Fitting a nanobody to Protein C10 of Bemisia tabaci

A surface that mixes oily and charged side chains poses two problems at once: a binder must cover the hydrocarbon closely without stranding charges away from water. This site on Protein C10, from the whitefly Bemisia tabaci, is such a surface, with methionines, leucine and phenylalanines lying near lysines and arginines on helices and an adjoining loop. Every structure and binding outcome described here is computed, not measured.

The target sequence: MGDSSTFDVETAKAALMDILEAFEKHEQAPKLEQAKKNCGNDMLKTMQYVFPILVQIQMDVIKKYGFSDDRKGIVQFTQEIKVLEQEDETIMNLHGQIRSYFMPPINITNEALL

The starting nanobody: QVQLVETGGGSVQAGDSLTLSCAASERTFSTVFMGWYRQVPGKEREPVAALIVELGLTNYADSVEGRFTISRDNAKNTMYLRMSSLKPEDTAVYYCAALLEDGSGTITRYWGQGTQVTVSS

Computed backbone of the complex, before any changes:
Amino acid sequence: MGDSSTFDVETAKAALMDILEAFEKHEQAPKLEQAKKNCGNDMLKTMQYVFPILVQIQMDVIKKYGFSDDRKGIVQFTQEIKVLEQEDETIMNLHGQIRSYFMPPINITNEALL
Amino acid sequence: QVQLVETGGGSVQAGDSLTLSCAASERTFSTVFMGWYRQVPGKEREPVAALIVELGLTNYADSVEGRFTISRDNAKNTMYLRMSSLKPEDTAVYYCAALLEDGSGTITRYWGQGTQVTVSS
């Protein structure tokens, strides 16, 4: 009734898809790819060296959706997504894909090397 | 000189709950990331749970999802891992880890000493 200007489900899906596309196509995507390669499955290195690049790309995208392009804007965007993902499975899936850039798969690889 | 101190380990029966705590000694650094890892003898240390502090985002290993919960005290110096429905396979040394950002923007990795968790069938 008074919420037509709020960040809604369809806009949130578009924003999340734009972020995932930007991880591949942003001007910093080659730097992101090199950092991921250097860090491998090491989650702490990933957070130290990959995470800042991911955040910068996200800030560039979310400003198109009315969020400030700083740390405050990222926090506000993430809080909006966390509310919506509890009621929309597509948002939950898309947000999960973004999270996977920070958390390499855990259960599969160690046995293969020994 | 940042120190991470783990507490709460011990021996329990399958199906029991335990809560691990991790406290950081320094308050002047910004905490970027906190997480829990575990290590079984003869295997590499593996991530269990992670918290990206600024975003309030959590992630879990598939083997513990739904059973373990990572959380942080509002005072921002203590992280917890609530472990419920424990299985013998959860037996390991549990380490907390943190990434702290100093005033110059440098991010440094810190490890705790580890605390033993033993789950008997």

Residues are numbered sequentially along each chain, not by an antibody scheme. Mutations are always in the binder, and each candidate is compared with the template, the best design so far, beginning with the starting nanobody.

The first candidate carries I107V, and predicted affinity decreases. In the template, the binder's I107, in the CDR3 loop, hydrogen-bonds through its backbone to target Q48. Valine has the same backbone and just one carbon less, yet the model can no longer place the binder reliably. The contacts do not explain this, and I107 stays.

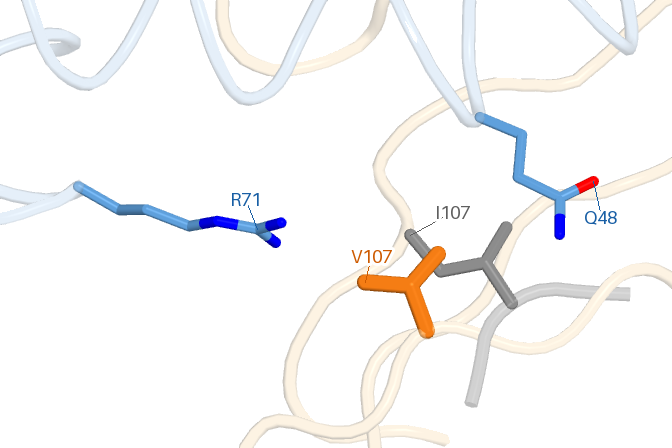
I107V near target Q48 and R71, with the old side chain gray, the new one orange and target residues blue. Each close-up shows one of several predicted models, with close polar atoms joined by dashes; the text follows the consensus of the predictions, so the two can differ.

With F33Y+T58I, the modelled interface deteriorates sharply. The binder's F33, in CDR1, rests against target M43, L44 and M47, while its T58, in CDR2, makes no consistent contact. Tyrosine may push a hydroxyl into an oily patch with no partner for it, but no dependable structure emerges, and either mutation could be responsible.

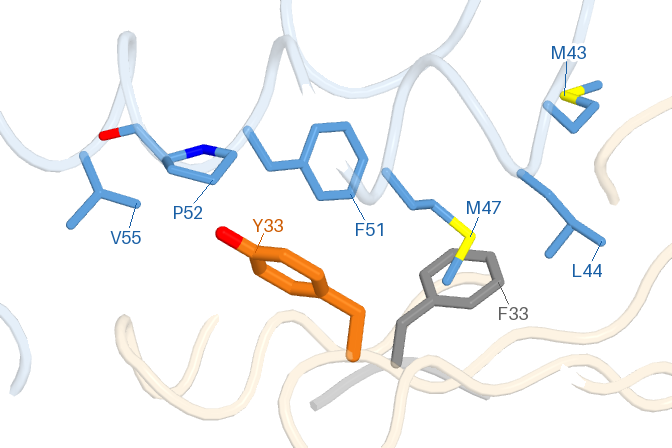
F33Y beside target M43, L44, M47 and F51.

L55I+G56V is predicted to weaken binding. In CDR2, the binder's L55 nestles among target F51, I74, V75 and T78, and the backbone of its G56 hydrogen-bonds to target K82. Both replacements branch close to the backbone, which could restrict the loop's shape. The candidate's placement is uncertain, and the template stands.

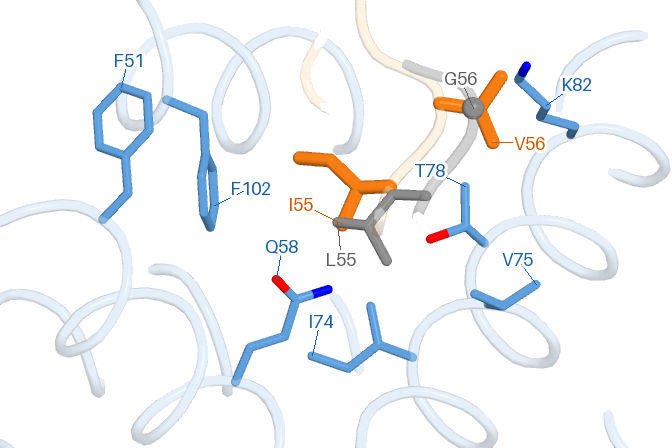
L55I+G56V among target F51, I74, V75, T78 and K82.

Next comes V32I+L57D, for which predicted affinity increases. The binder's L57 lies against target T78, K82 and R99; aspartate instead forms salt bridges with K82 and R99, a natural match for these positive side chains. In CDR1, V32 only grazes target F51, while I32 also brushes target M47 and R71.

Nearby, the backbone hydrogen bond to target K82 passes from binder G56 to L55, binder N59 bonds to the backbone of target P104, and binder D62 meets target N107. The charge pairing plausibly helps, though neither mutation is tested alone. Both enter the template.

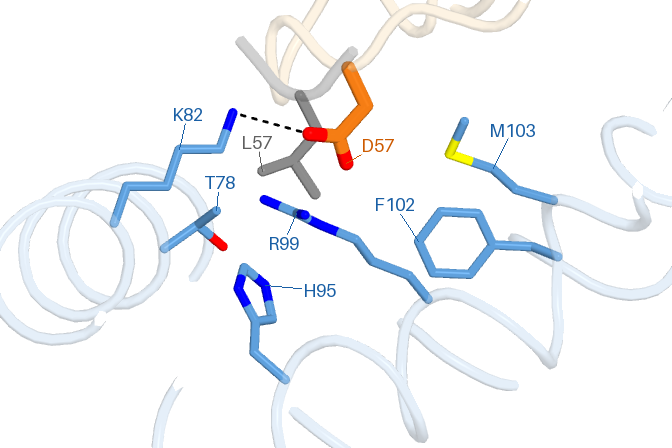
L57D facing target T78, K82 and R99.

The candidate I52S+I107V is much less likely to bind, by the model, and has no trustworthy pose. The binder's I52, in CDR2, sits among target M47, F51, F102 and M103, where a small, polar serine would probably leave a gap. However, I107V was already unfavorable alone on the earlier template, so the serine's share is unknown.

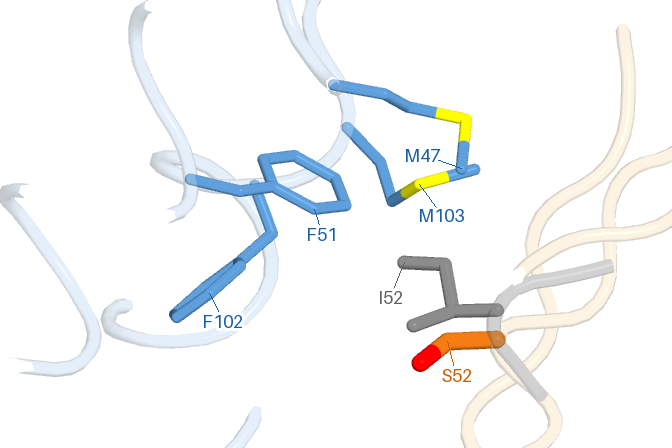
I52S within reach of target M47, F51, F102 and M103.

I107L leaves predicted affinity essentially unchanged. Leucine preserves the backbone hydrogen bond to target Q48 and adds side-chain contact with it, while binder R109 gains contact with target K45 and a hydrogen bond to Q48. Extra contacts evidently need not bring a better prediction. Leucine's size may be why it is tolerated where valine is not, but the template keeps I107.

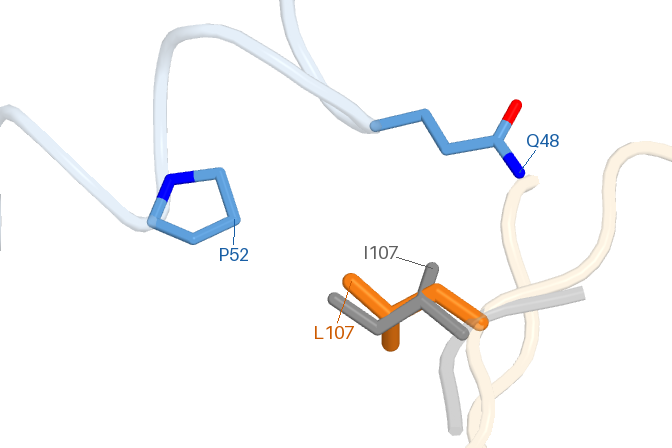
I107L next to target Q48 and P52.

For I32L+E101R, predicted affinity decreases steeply. The binder's E101, in CDR3, forms a salt bridge with target R71, and its I32 lightly touches target M47, F51 and R71. Arginine would replace attraction with repulsion, the likelier cause, although the model offers no firm arrangement and the leucine may contribute.

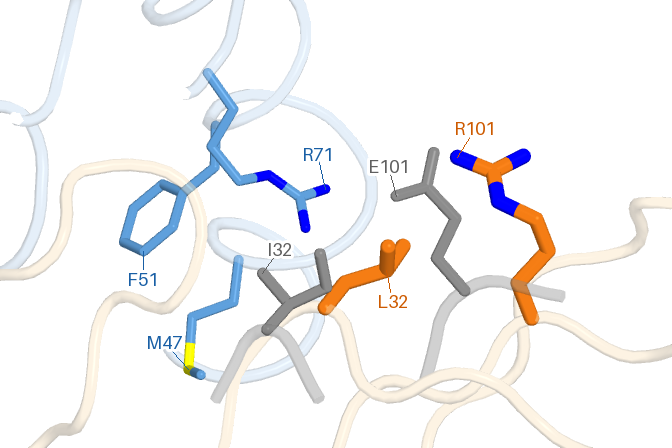
I32L+E101R near target M47, F51 and R71.

F33V+R109H is predicted to weaken binding greatly, leaving the binder's position unresolved. In the template, binder F33 covers target M43, L44 and M47, and binder R109, in CDR3, also leans on L44. Both replacements have less reach, so the pair may leave this hydrophobic patch poorly covered.

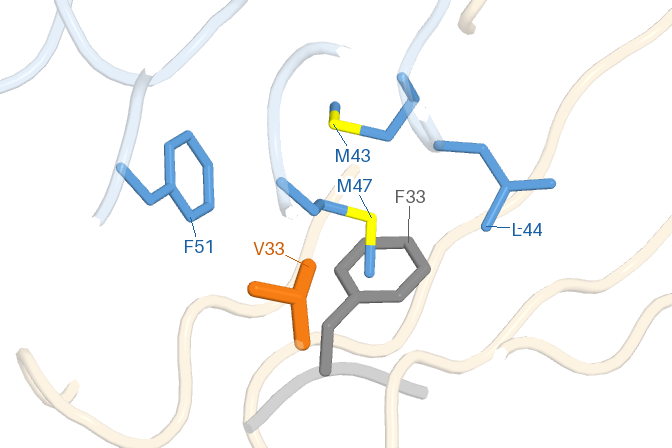
F33V opposite target M43, L44, M47 and F51.

Under L55R+I107N, the modelled interface deteriorates severely. The binder's L55 touches target F51 and T78 and bonds through its backbone to target K82, so arginine would bring positive charge close to a lysine. Asparagine makes binder position 107, whose backbone bonds to target Q48, smaller and polar. With no reliable pose, these remain two possible causes.

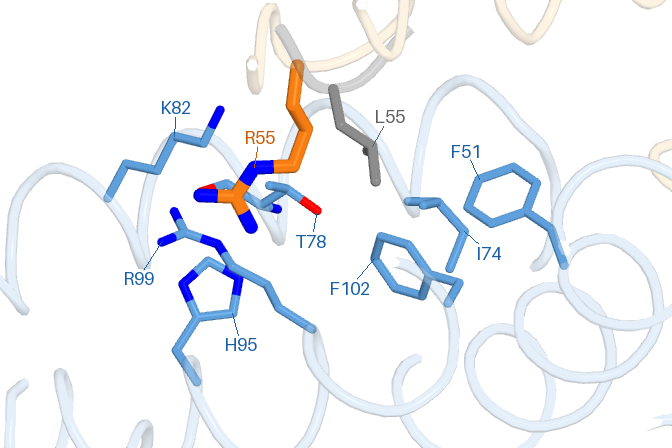
L55R laid onto the earlier design's pose, near target F51, T78, K82 and R99.

T58K+R109D makes the binder far less likely to bind, by the model. Its T58 only skims target M103, while its R109 lies against target L44. Arginine has a hydrocarbon stretch that can rest on leucine, whereas aspartate is short and charged near the backbone. That may matter, but the candidate cannot be placed with confidence and the lysine is not tested separately.

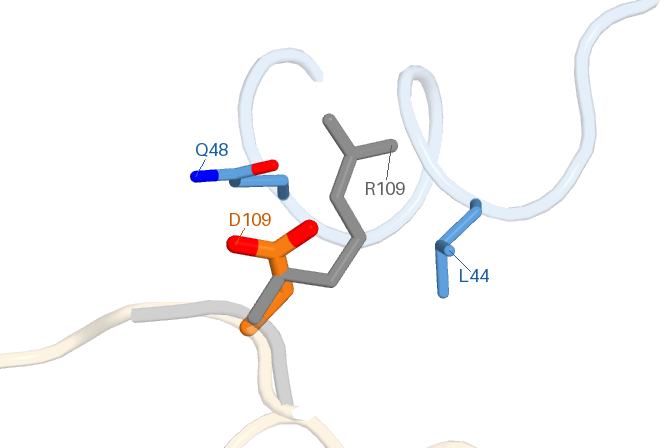
R109D laid onto the earlier design's pose, beside target L44 and Q48.

Predicted affinity also decreases greatly with I52F+N59D+E101D, and no convincing complex appears. Phenylalanine could crowd the space that binder I52 fills among target M47, F51, F102 and M103. Binder N59 touches target M103 and I106 and bonds to the P104 backbone, and aspartate cannot donate a hydrogen bond as asparagine does. Shortening binder E101 could strain its salt bridge to target R71. Any of these might account for the result.

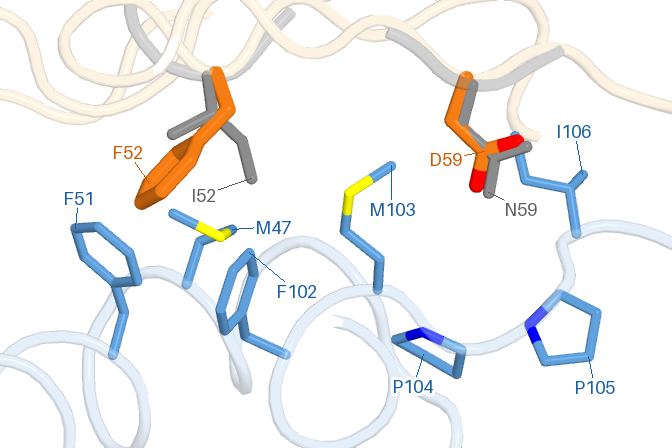
I52F+N59D laid onto the earlier design's pose, among target M47, F51, F102, M103, P104 and I106.

F33M on its own is predicted to weaken binding substantially. The model loses the well-defined pose in which binder F33 meets target M43, L44 and M47, and this time the effect belongs to one position. Methionine is hydrophobic too, so oiliness seems insufficient. A need for phenylalanine's flat, wholly nonpolar ring would also fit the tyrosine and valine candidates.

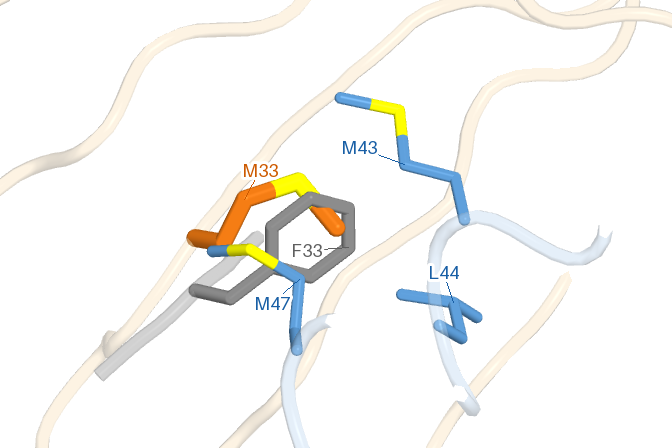
F33M against target M43, L44 and M47.

With L51T+D57I+T108S, the modelled interface improves. The binder gives up the salt bridges from D57 to target K82 and R99, and I57 instead lies against target R99 and F102. Binder positions 51, in CDR2, and 108, in CDR3, previously without steady contacts, now just reach target M103 and Q48 respectively. Binder F33 and A50 gain contact with target M103 and binder N59 bonds to its backbone, while binder L55 leaves target F51.

Negative charge at position 57 is therefore not essential. Closer nonpolar contact around target F102 and M103 may make up for it, though no single mutation can be credited. All three are carried forward.

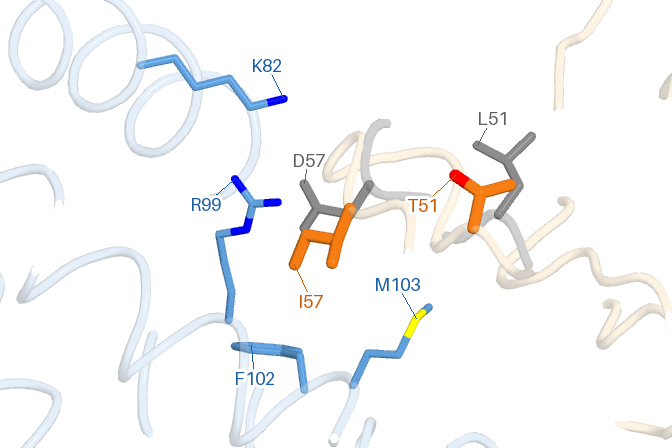
L51T+D57I near target K82, R99, F102 and M103.

A50W decreases predicted affinity drastically. The binder's A50, in CDR2, fits against target M43 and M103 with only a methyl group. Tryptophan suits such neighbors chemically, but the model finds no secure placement, suggesting that there is no room for its rings. Alanine stays.

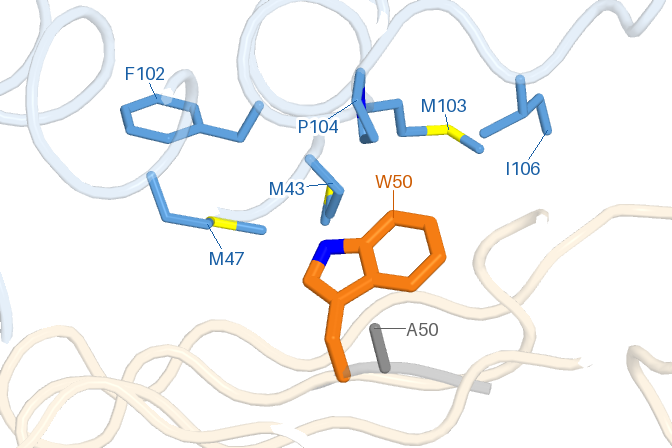
A50W surrounded by target M43, M47, F102, M103 and I106.

G56E is predicted to strengthen binding. The binder's G56 hardly reaches target K82, whereas glutamate forms a salt bridge with it, and the backbone hydrogen bond from binder L55 to K82 disappears. Since this is the only mutation, the likely explanation is that it restores a negative partner for the lysine while I57 keeps its nonpolar contacts. E56 joins the template.

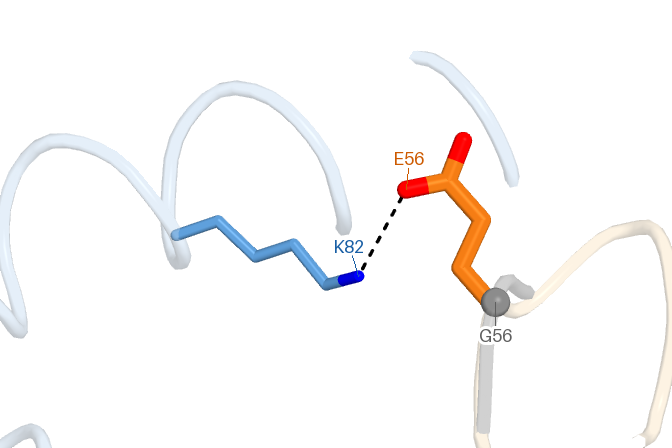
G56E alongside target K82.

The candidate F33Y+N59L+R109F is much less likely to bind, by the model, and its pose is unreliable. Binder F33 now contacts target M103 as well as M43, L44 and M47, so a hydroxyl would again face nonpolar neighbors. Leucine cannot make binder N59's hydrogen bonds to the backbone of target M103 and P104. Phenylalanine would remove the like-charge proximity of binder R109 to target K45, but also its hydrogen bond to target Q48. The individual costs cannot be separated.

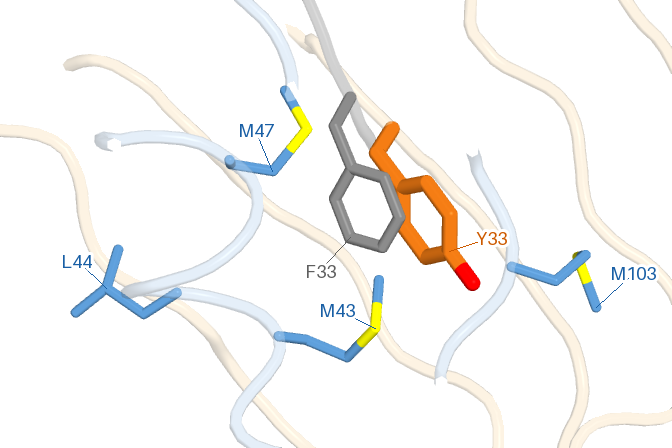
F33Y near target M43, L44, M47 and M103.

With M34V, predicted affinity increases. Neither methionine nor valine at this CDR1 position makes a steady contact with the target, so the contacts do not explain the gain. An indirect effect on neighboring binder F33 is conceivable. The mutation is kept.

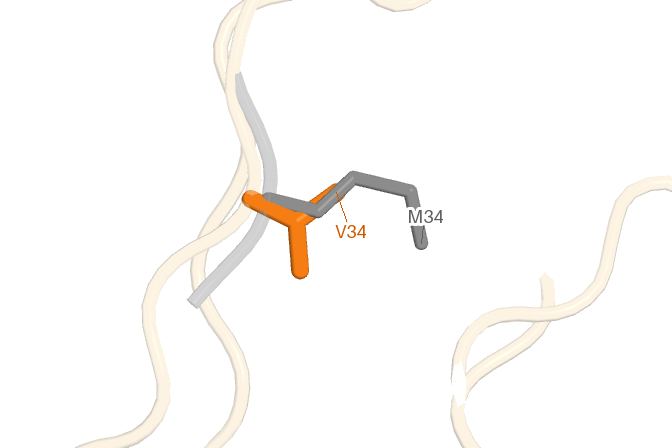
M34V, with no target residue close enough to be drawn.

The best design overall is thus V32I+M34V+L51T+G56E+L57I+T108S. Its modelled interface is confidently placed and greatly improved over the start.

Its sequence: QVQLVETGGGSVQAGDSLTLSCAASERTFSTIFVGWYRQVPGKEREPVAATIVELEITNYADSVEGRFTISRDNAKNTMYLRMSSLKPEDTAVYYCAALLEDGSGTISRYWGQGTQVTVSS

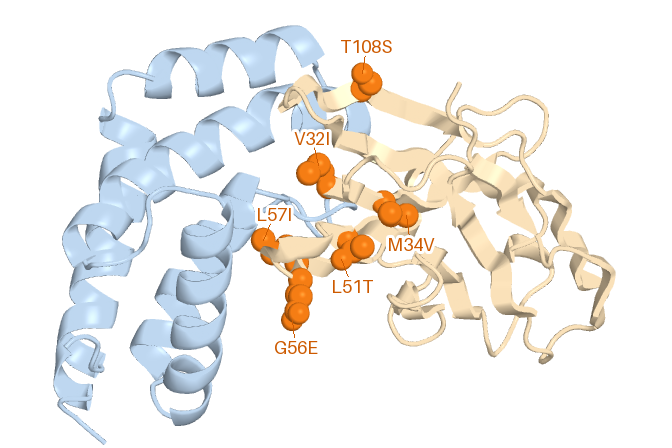
The final complex, with the target pale blue, the binder pale orange and side chains that differ from the start as orange spheres.

The predictions favor a closely fitted nonpolar core. Target M43, L44, M47, F51, F102 and M103 are met by the binder's aromatic F33, small A50 and aliphatic I32, I52, L55, I57 and L99, with support from its P47, A97 and W111. Around that core, they favor acidic side chains, with binder E54 and E101 facing target R71 and binder E56 facing target K82. They also retain hydrogen bonds from binder N59 to the backbone of target M103 and P104, and from binder R109 and the I107 backbone to target Q48. Isoleucine or leucine serves at binder position 107, and valine is preferred to methionine at 34.

The clearest things to avoid, each tested alone, are methionine at binder position 33, tryptophan at 50 and valine at 107. On the weaker evidence of combined mutations, the predictions also disfavor resizing binder I52, replacing its N59 or R109, and putting positive charge at binder positions 55 or 101, near the target's own lysine and arginines.